Side-chain swaps in a minibinder against a Flavobacteriales thioesterase domain

The chemical problem at this site was to cover a surface that mixes greasy side chains, charged groups and backbone hydrogen-bonding partners, spread over helices, strands and loops. The target was a thioesterase domain-containing protein from Flavobacteriales, and the binder was a 67-residue miniprotein. All structures and binding effects here were model predictions, and experiments might show something different.

Target sequence: MDTVKGLYDKFNNVDKGLDFELTVHGPGDIEYRTTIAEKHLSSPGVGHGAITAAMMDAVLGTTALTAVYDDGNLVSTVEFKVNYFKPTFLGDKLIGKGEIEFQGKSLICTSAKIFKEETGELVSKALGTFNIYPMEKRGLKKPVKTI

Starting binder: SKTVELELDDEDGSITIVVEGSKDKGKVTIKPRLDIESSSGSVSAEAIQEMFDLMRFAIAILLKLLN

Co-folded model of the target and the binder:
């Protein structure tokens, strides 16, 4: 996918991390924040669309996760669609918020919006569908480390 | 605060997912971080998808630890 390839190209430039900060207020009530920095750019001063898509996956998926994790479940992305309305620029402070649209036994659908926090300007919207699966089915090749 | 670290290895390199978070007055604040090492400069779409899935797993573990 073009969006995934764009994110991959950013990682190939030895970028470390996306600098997303998550706040969880409760199930389905979450916010992600980031500030567009040099590592997020596609051209001088202009944020890469792949960063917006990555932020959307984070907002959509974590909204879904918070609804199911306490029951011992995880989510995995089936698909999501992003509509891009406005470009982002160096220094823009973005806030992403999600909503649960539908929750079944094996699927959960969420929506998300990203705004420029300082102006309230709507940057993009998304809708996503996720599989719900038991946490114990997630395999790990290495132990979880906690500190 | 608490920190959860997970690692994804494959033929193309490794991705280390680190989530650090704390709980204050019922609000949980989490700063996810990715440390990426590519041995070939090529990362498959499946590896990228797995990265996001593992990040959510790390977040879920952290939320349970902070409860």
């Amino acid at each position: 996918m073009d969006t995934v390839k764009g994110l991959y190209d950013k990682f190939n430039n030895v970028d470390k991390g996306l600098d997303f900060e998550l706040t969880v207020h409760g199930p389905g009530d979450i916010e992600y924040r980031t500030t567009i920095a040099e590592k997020h750019l596609s051209s001088p001063g202009v944020g890469h669309g792949a960063i917006t898509a990555a932020m959307m996956d984070a907002v959509l998926g974590t909204t879904a996760l918070t609804a199911v994790y306490d029951d011992g479940n995880l989510v995995s992305t089936v698909e999501f669609k992003v509509n891009y309305f406005k470009p982002t620029f160096l220094g823009d402070k973005l806030i992403g918020k999600g909503e649960i649209e539908f929750q079944g036994k094996s699927l959960i659908c969420t929506s998300a919006k990203i705004f420029k926090e300082e102006t309230g300007e709507l940057v993009s919207k998304a809708l996503g569908t996720f599989n719900i699966y038991p946490m114990e089915k997630r395999g790990l090749k290495k132990p979880v480390k906690t500190i | 605060s608490k920190t959860v670290e997970l690692e994804l290895d494959d033929e193309d390199g490794s991705i280390t997912i680190v989530v650090e978070g704390s709980k204050d007055k019922g609000k949980v604040t989490i700063k996810p971080r990715l440390d990426i090492e590519s041995s070939s400069g090529s990362v498959s779409a499946e590896a990228i998808q797995e990265m996001f899935d593992l990040m959510r797993f790390a977040i879920a573990i952290l939320l349970k630890l902070l409860n």

In the starting model, the binder's first strand ran along the target's tail near Lys145 and Ile147, its third strand paired with the target strand carrying Leu22 and Val24, and its helix lay across target Leu65, Tyr69 and Arg138. Each step swapped one binder residue in the running best.

Step 1. The Lys27 to Glu variant was set against the running best, the starting design, and its predicted binding was superior. On the third strand, lysine had rested against target Thr23 and His25. Glutamate kept that packing and added a hydrogen bond to His25. Either the new bond or the removal of a positive charge could have helped, and small contact shifts elsewhere blurred the cause. Glu27 was carried forward.

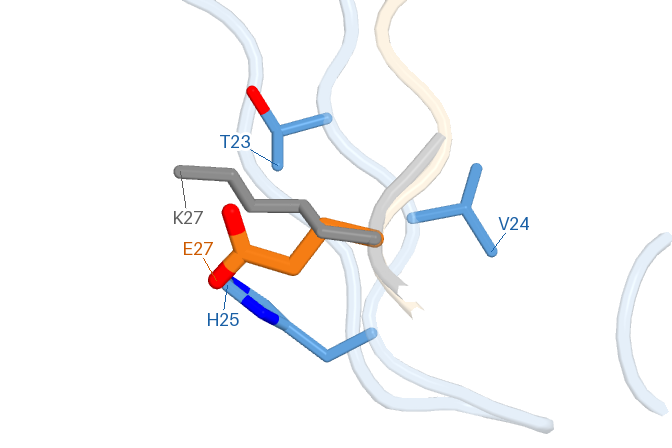
Lys27 to Glu beside target Thr23, Val24 and His25, with the old side chain gray, the new one orange and target residues blue. Here and below, any dashes link polar atoms that lie close in one sampled model; some don't hold up in repeat predictions, and the text doesn't count them.

Step 2. Bearing the Leu65 to Val swap, the binder was predicted to bind less strongly. Leucine, late in the binder's helix, had reached target Thr146, whereas valine made no lasting contact with the target. Valine is shorter and less comfortable in a helix, and either property might explain the loss. Leu65 stayed.

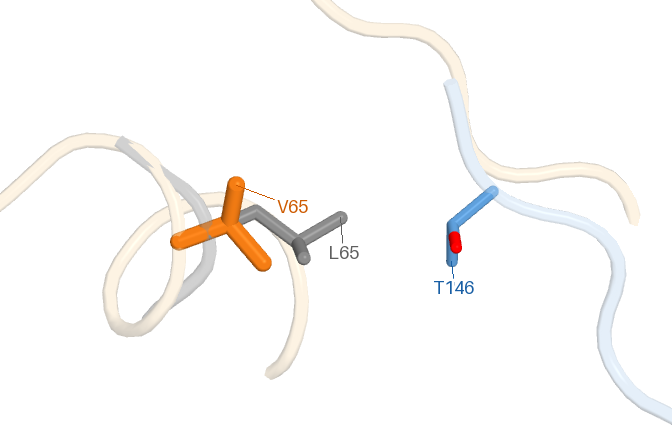
Leu65 to Val, shown with target Thr146.

Step 3. As I read the predictions, Met51 to Leu was a loss for binding. Methionine had leaned from the helix onto target Phe11, which leucine only grazed. Binder contacts with target Leu18 and Phe20 also disappeared. Both side chains are hydrophobic, so the long, flexible shape of methionine was probably what suited this spot. Met51 was retained.

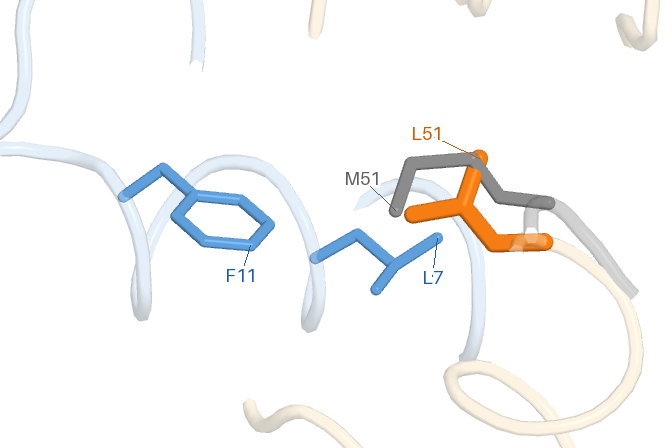
Met51 to Leu near target Leu7 and Phe11.

Step 4. After Val4 to Ala, the modelled binder held the target more loosely than the running best did. Both versions of this first-strand residue merely brushed target Val144, Lys145 and Thr146, so direct contacts did not explain the result. Valine favors strands more than alanine does and may have supported the binder's own fold. The swap was dropped.

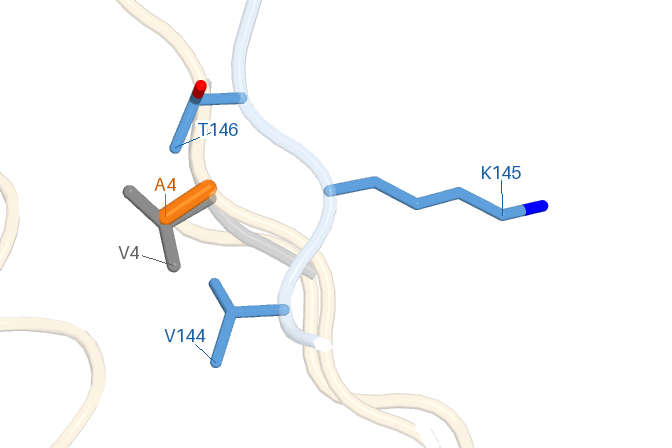
Val4 to Ala alongside target Val144, Lys145 and Thr146.

Step 5. The entry for Thr3 to Ile read: binder predicted to be looser than the running best. The first strand's backbone hydrogen bond to target Ile147 survived, and the greasier side chain found no new partner. Distant contacts with target Asn12, Lys16 and Leu18 were lost, but nothing local accounted for the decline. Thr3 stayed.

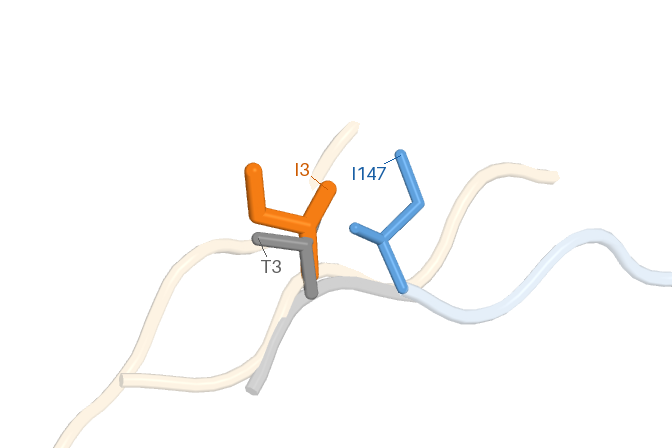
Thr3 to Ile next to target Ile147.

Step 6. Predicted affinity after Asp53 to Gln stood below that of the running best. Aspartate, on the helix, had sat against target Ser76. The longer, neutral glutamine came near Val75, Ser76, Thr77 and Arg138 of the target without settling on any. A compact carboxylate seemed to fit this polar patch better, and Asp53 was kept.

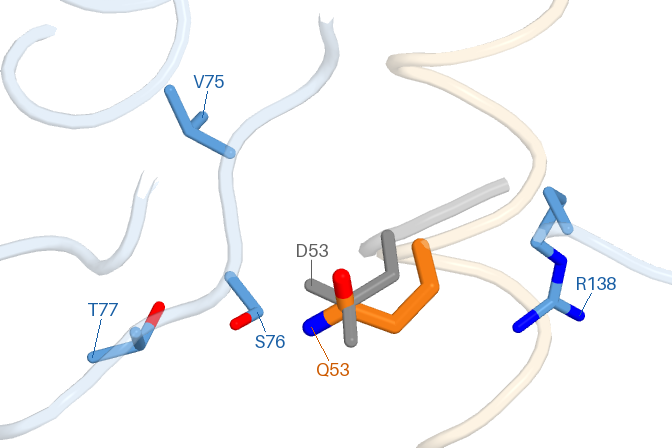
Asp53 to Gln facing target Val75, Ser76, Thr77 and Arg138.

Step 7. When the Lys64 to Arg variant was compared with the running best, its computed binding proved inferior. Lysine, near the helix's end, had hydrogen-bonded to the backbone of target Tyr69 while lying against Tyr69 and Met135. Arginine preserved the Tyr69 interactions but lost Met135. Since the charge was unchanged, the slimmer shape of lysine probably mattered. Lys64 remained.

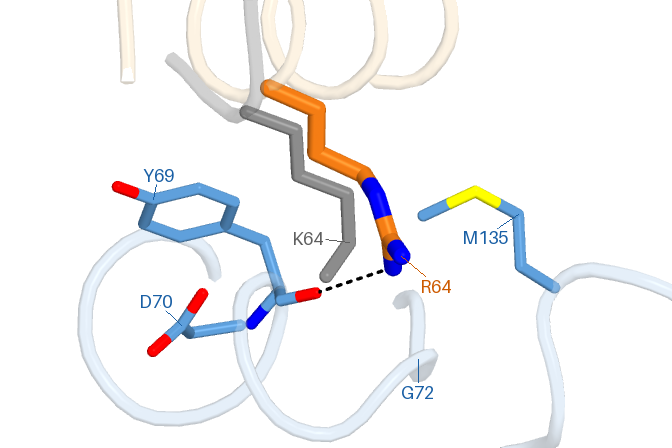
Lys64 to Arg with target Tyr69, Asp70, Gly72 and Met135.

Step 8. With Arg56 swapped to Phe, the binder was expected to bind more strongly. This helix arginine had formed a salt bridge with target Asp57, hydrogen-bonded to the Asp57 backbone and to Thr77, and touched Gly61 and Leu65. Phenylalanine gave up the polar bonds and nestled against target Gly61, Thr62, Leu65 and Val75, while binder Gln49 picked up a hydrogen bond to Thr77. Burying a charge is costly even when it has a partner, so this largely nonpolar patch plausibly preferred a ring. Phe56 joined the running best.

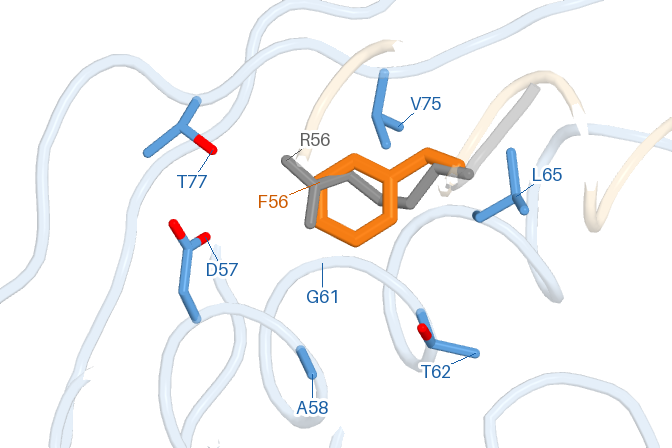
Arg56 to Phe among target Asp57, Ala58, Gly61, Thr62, Leu65, Val75 and Thr77.

Step 9. Going by the model, I counted Ile48 to Tyr as a loss for binding. Isoleucine, early in the binder's helix, had touched target Leu7. Tyrosine met Val4 and Tyr8 of the same target helix instead, and binder Ile36 gained contacts at target Tyr8 and Asn12. The added contacts did not pay off, perhaps because the bulky ring disturbed how the helices fitted together. Ile48 stayed.

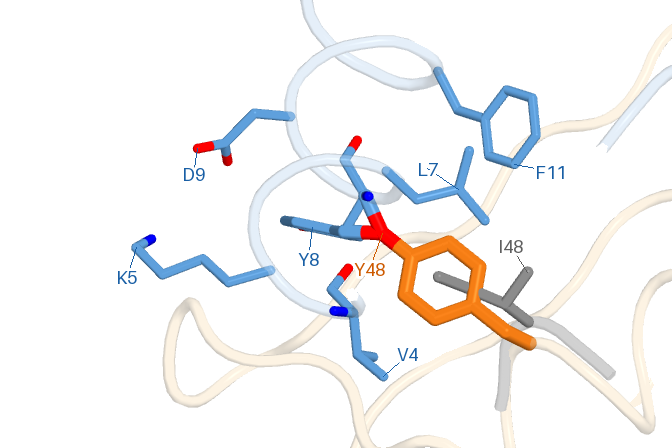
Ile48 to Tyr against the target helix bearing Val4, Leu7, Tyr8 and Phe11.

Step 10. After Glu7 to Val, the binder's predicted hold was far looser than that of the running best, and the model could not place it reliably. Glutamate, on the first strand, had lain against target Lys142 and formed a salt bridge with it. Valine cannot pair with a charge, but without a trustworthy structure that remained only a possible cause. Glu7 was retained.

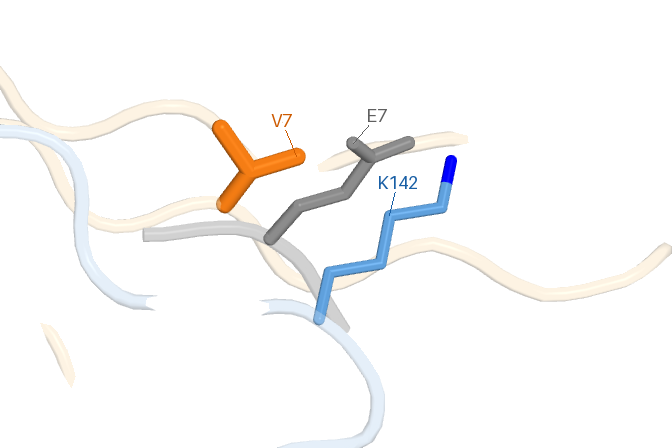
Glu7 to Val near target Lys142, with the variant laid onto the earlier design's pose.

Step 11. Pro32 to Ile went down as a binder predicted to be tighter than the running best. Proline, in the third strand, had touched target Phe20 but had no backbone NH to donate. Isoleucine formed a backbone hydrogen bond with Phe20 and fitted against target Phe20, Leu22 and Tyr32. Next door, binder Arg33 gained a salt bridge to target Asp19 and a hydrogen bond to the Lys16 backbone. Longer strand pairing and fuller hydrophobic packing probably acted together. The salt bridge from binder Glu7 to target Lys142 vanished despite the gain, so its absence alone was unlikely to explain step 10. Ile32 was carried forward.

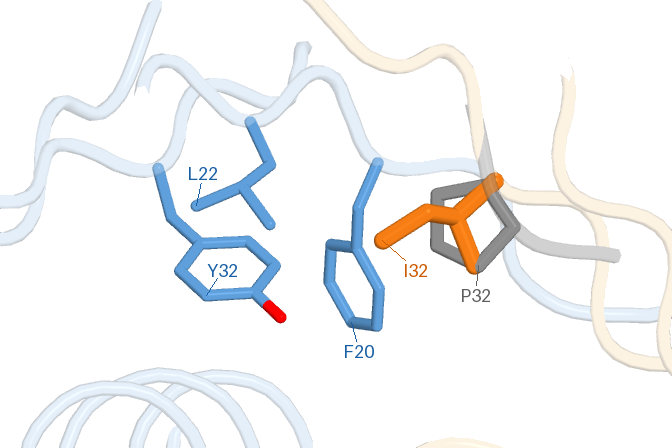
Pro32 to Ile with target Phe20, Leu22 and Tyr32.

Step 12. Computed affinity after Gln49 to Tyr stood far below that of the running best, and no dependable binding arrangement emerged. From the helix, glutamine had hydrogen-bonded to target Ser76 and the backbone of Thr77. A large, rigid ring may have been unable to reproduce those bonds or fit the space, though the variant's own contacts could not be read. Gln49 stayed.

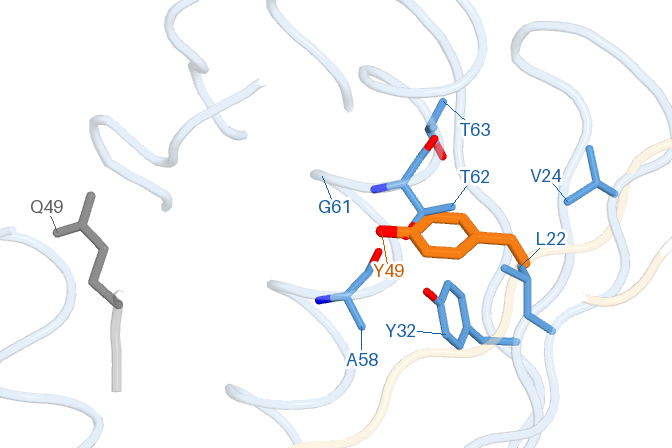
Gln49 to Tyr, laid onto the earlier design's pose, with target residues including Leu22, Val24, Tyr32, Ala58 and Thr62.

Step 13. The Ile30 to Val variant was set against the running best, and its predicted binding was about the same. Valine kept both the backbone hydrogen bond and the packing with target Leu22. This third-strand position apparently accepted either branched hydrophobic residue, with little riding on the extra carbon. The running best kept Ile30.

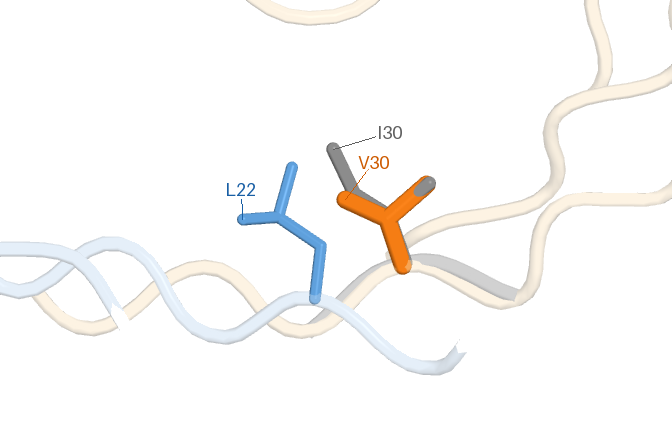
Ile30 to Val beside target Leu22.

Step 14. Bearing the Glu27 to Phe swap, the binder was predicted to bind with essentially unchanged strength. The ring still covered target Thr23 and His25 but could not keep glutamate's hydrogen bond to His25. That bond therefore looked dispensable. Either the ring's packing compensated for it, or the gain in step 1 had come mainly from removing lysine. Glu27 stayed.

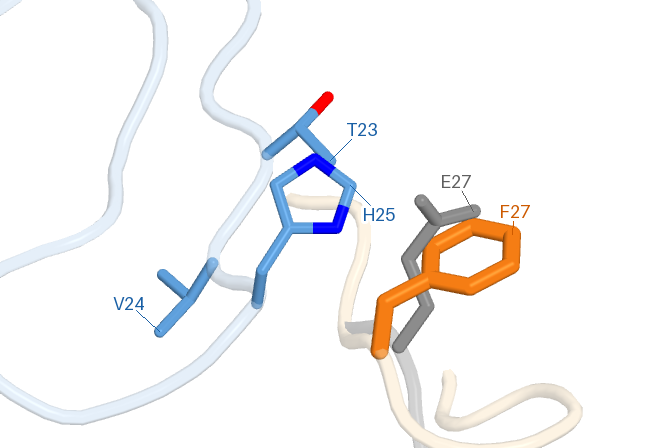
Glu27 to Phe over target Thr23, Val24 and His25.

Step 15. To my eye, the prediction made Gly26 to Met a large loss for binding, with the binder's position left uncertain. Glycine, in the loop before the third strand, had only skimmed target Val24 and His25, so lost contacts offered little explanation. The loop may have needed backbone angles that glycine readily adopts, or lacked room for a side chain. Gly26 was kept.

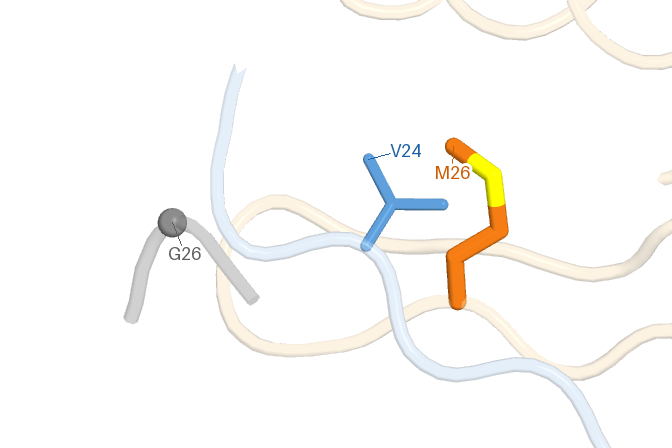
Gly26 to Met near target Val24, with the variant laid onto the earlier design's pose.

Step 16. After Asp53 to Thr, the binder was modelled as holding on more loosely than the running best did. Aspartate had by now been hydrogen-bonding to target Ser76 as well as resting against it. Threonine made only glancing contact with target Val75, Ser76, Tyr133 and Arg138. Together with step 6, this suggested that neutral polar residues, long or short, were poor substitutes for the carboxylate. Asp53 remained.

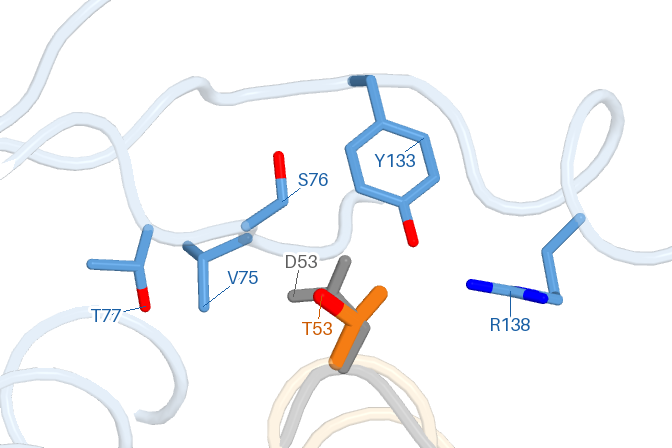
Asp53 to Thr facing target Val75, Ser76, Thr77, Tyr133 and Arg138.

The overall best was the design from step 11, carrying Lys27 to Glu, Arg56 to Phe and Pro32 to Ile. It was predicted to bind far better than the start, with a confidently modelled interface.

Final binder: SKTVELELDDEDGSITIVVEGSKDKGEVTIKIRLDIESSSGSVSAEAIQEMFDLMFFAIAILLKLLN

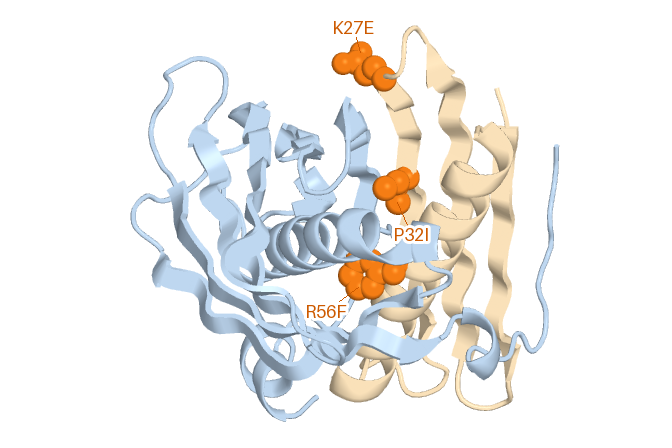
The whole final complex, with the target pale blue, the binder pale orange and side chains that differ from the start as orange spheres.

For this target, the predictions favored a binder strand paired along target Leu18 to Val24, with branched hydrophobic residues at binder positions 30 and 32 and a free backbone NH at 32. Position 27 did better with glutamate than lysine, and also accepted phenylalanine. On the helix, they favored an aromatic ring at 56 over target Gly61 and Val75. Binder Phe52, Phe57 and Ile59 supplied further packing, although they were never varied. The polar patch at target Ser76 and Thr77 suited Gln49 and Asp53, and the surface at Tyr69 and Met135 suited Lys64.

The predictions disfavored proline in the pairing strand, arginine at 56, tyrosine at 48 or 49, and the replacements tried for Glu7 and Gly26. They also argued against treating similar side chains as interchangeable, since modest swaps at Thr3, Val4, Met51, Lys64 and Leu65 all weakened modelled binding.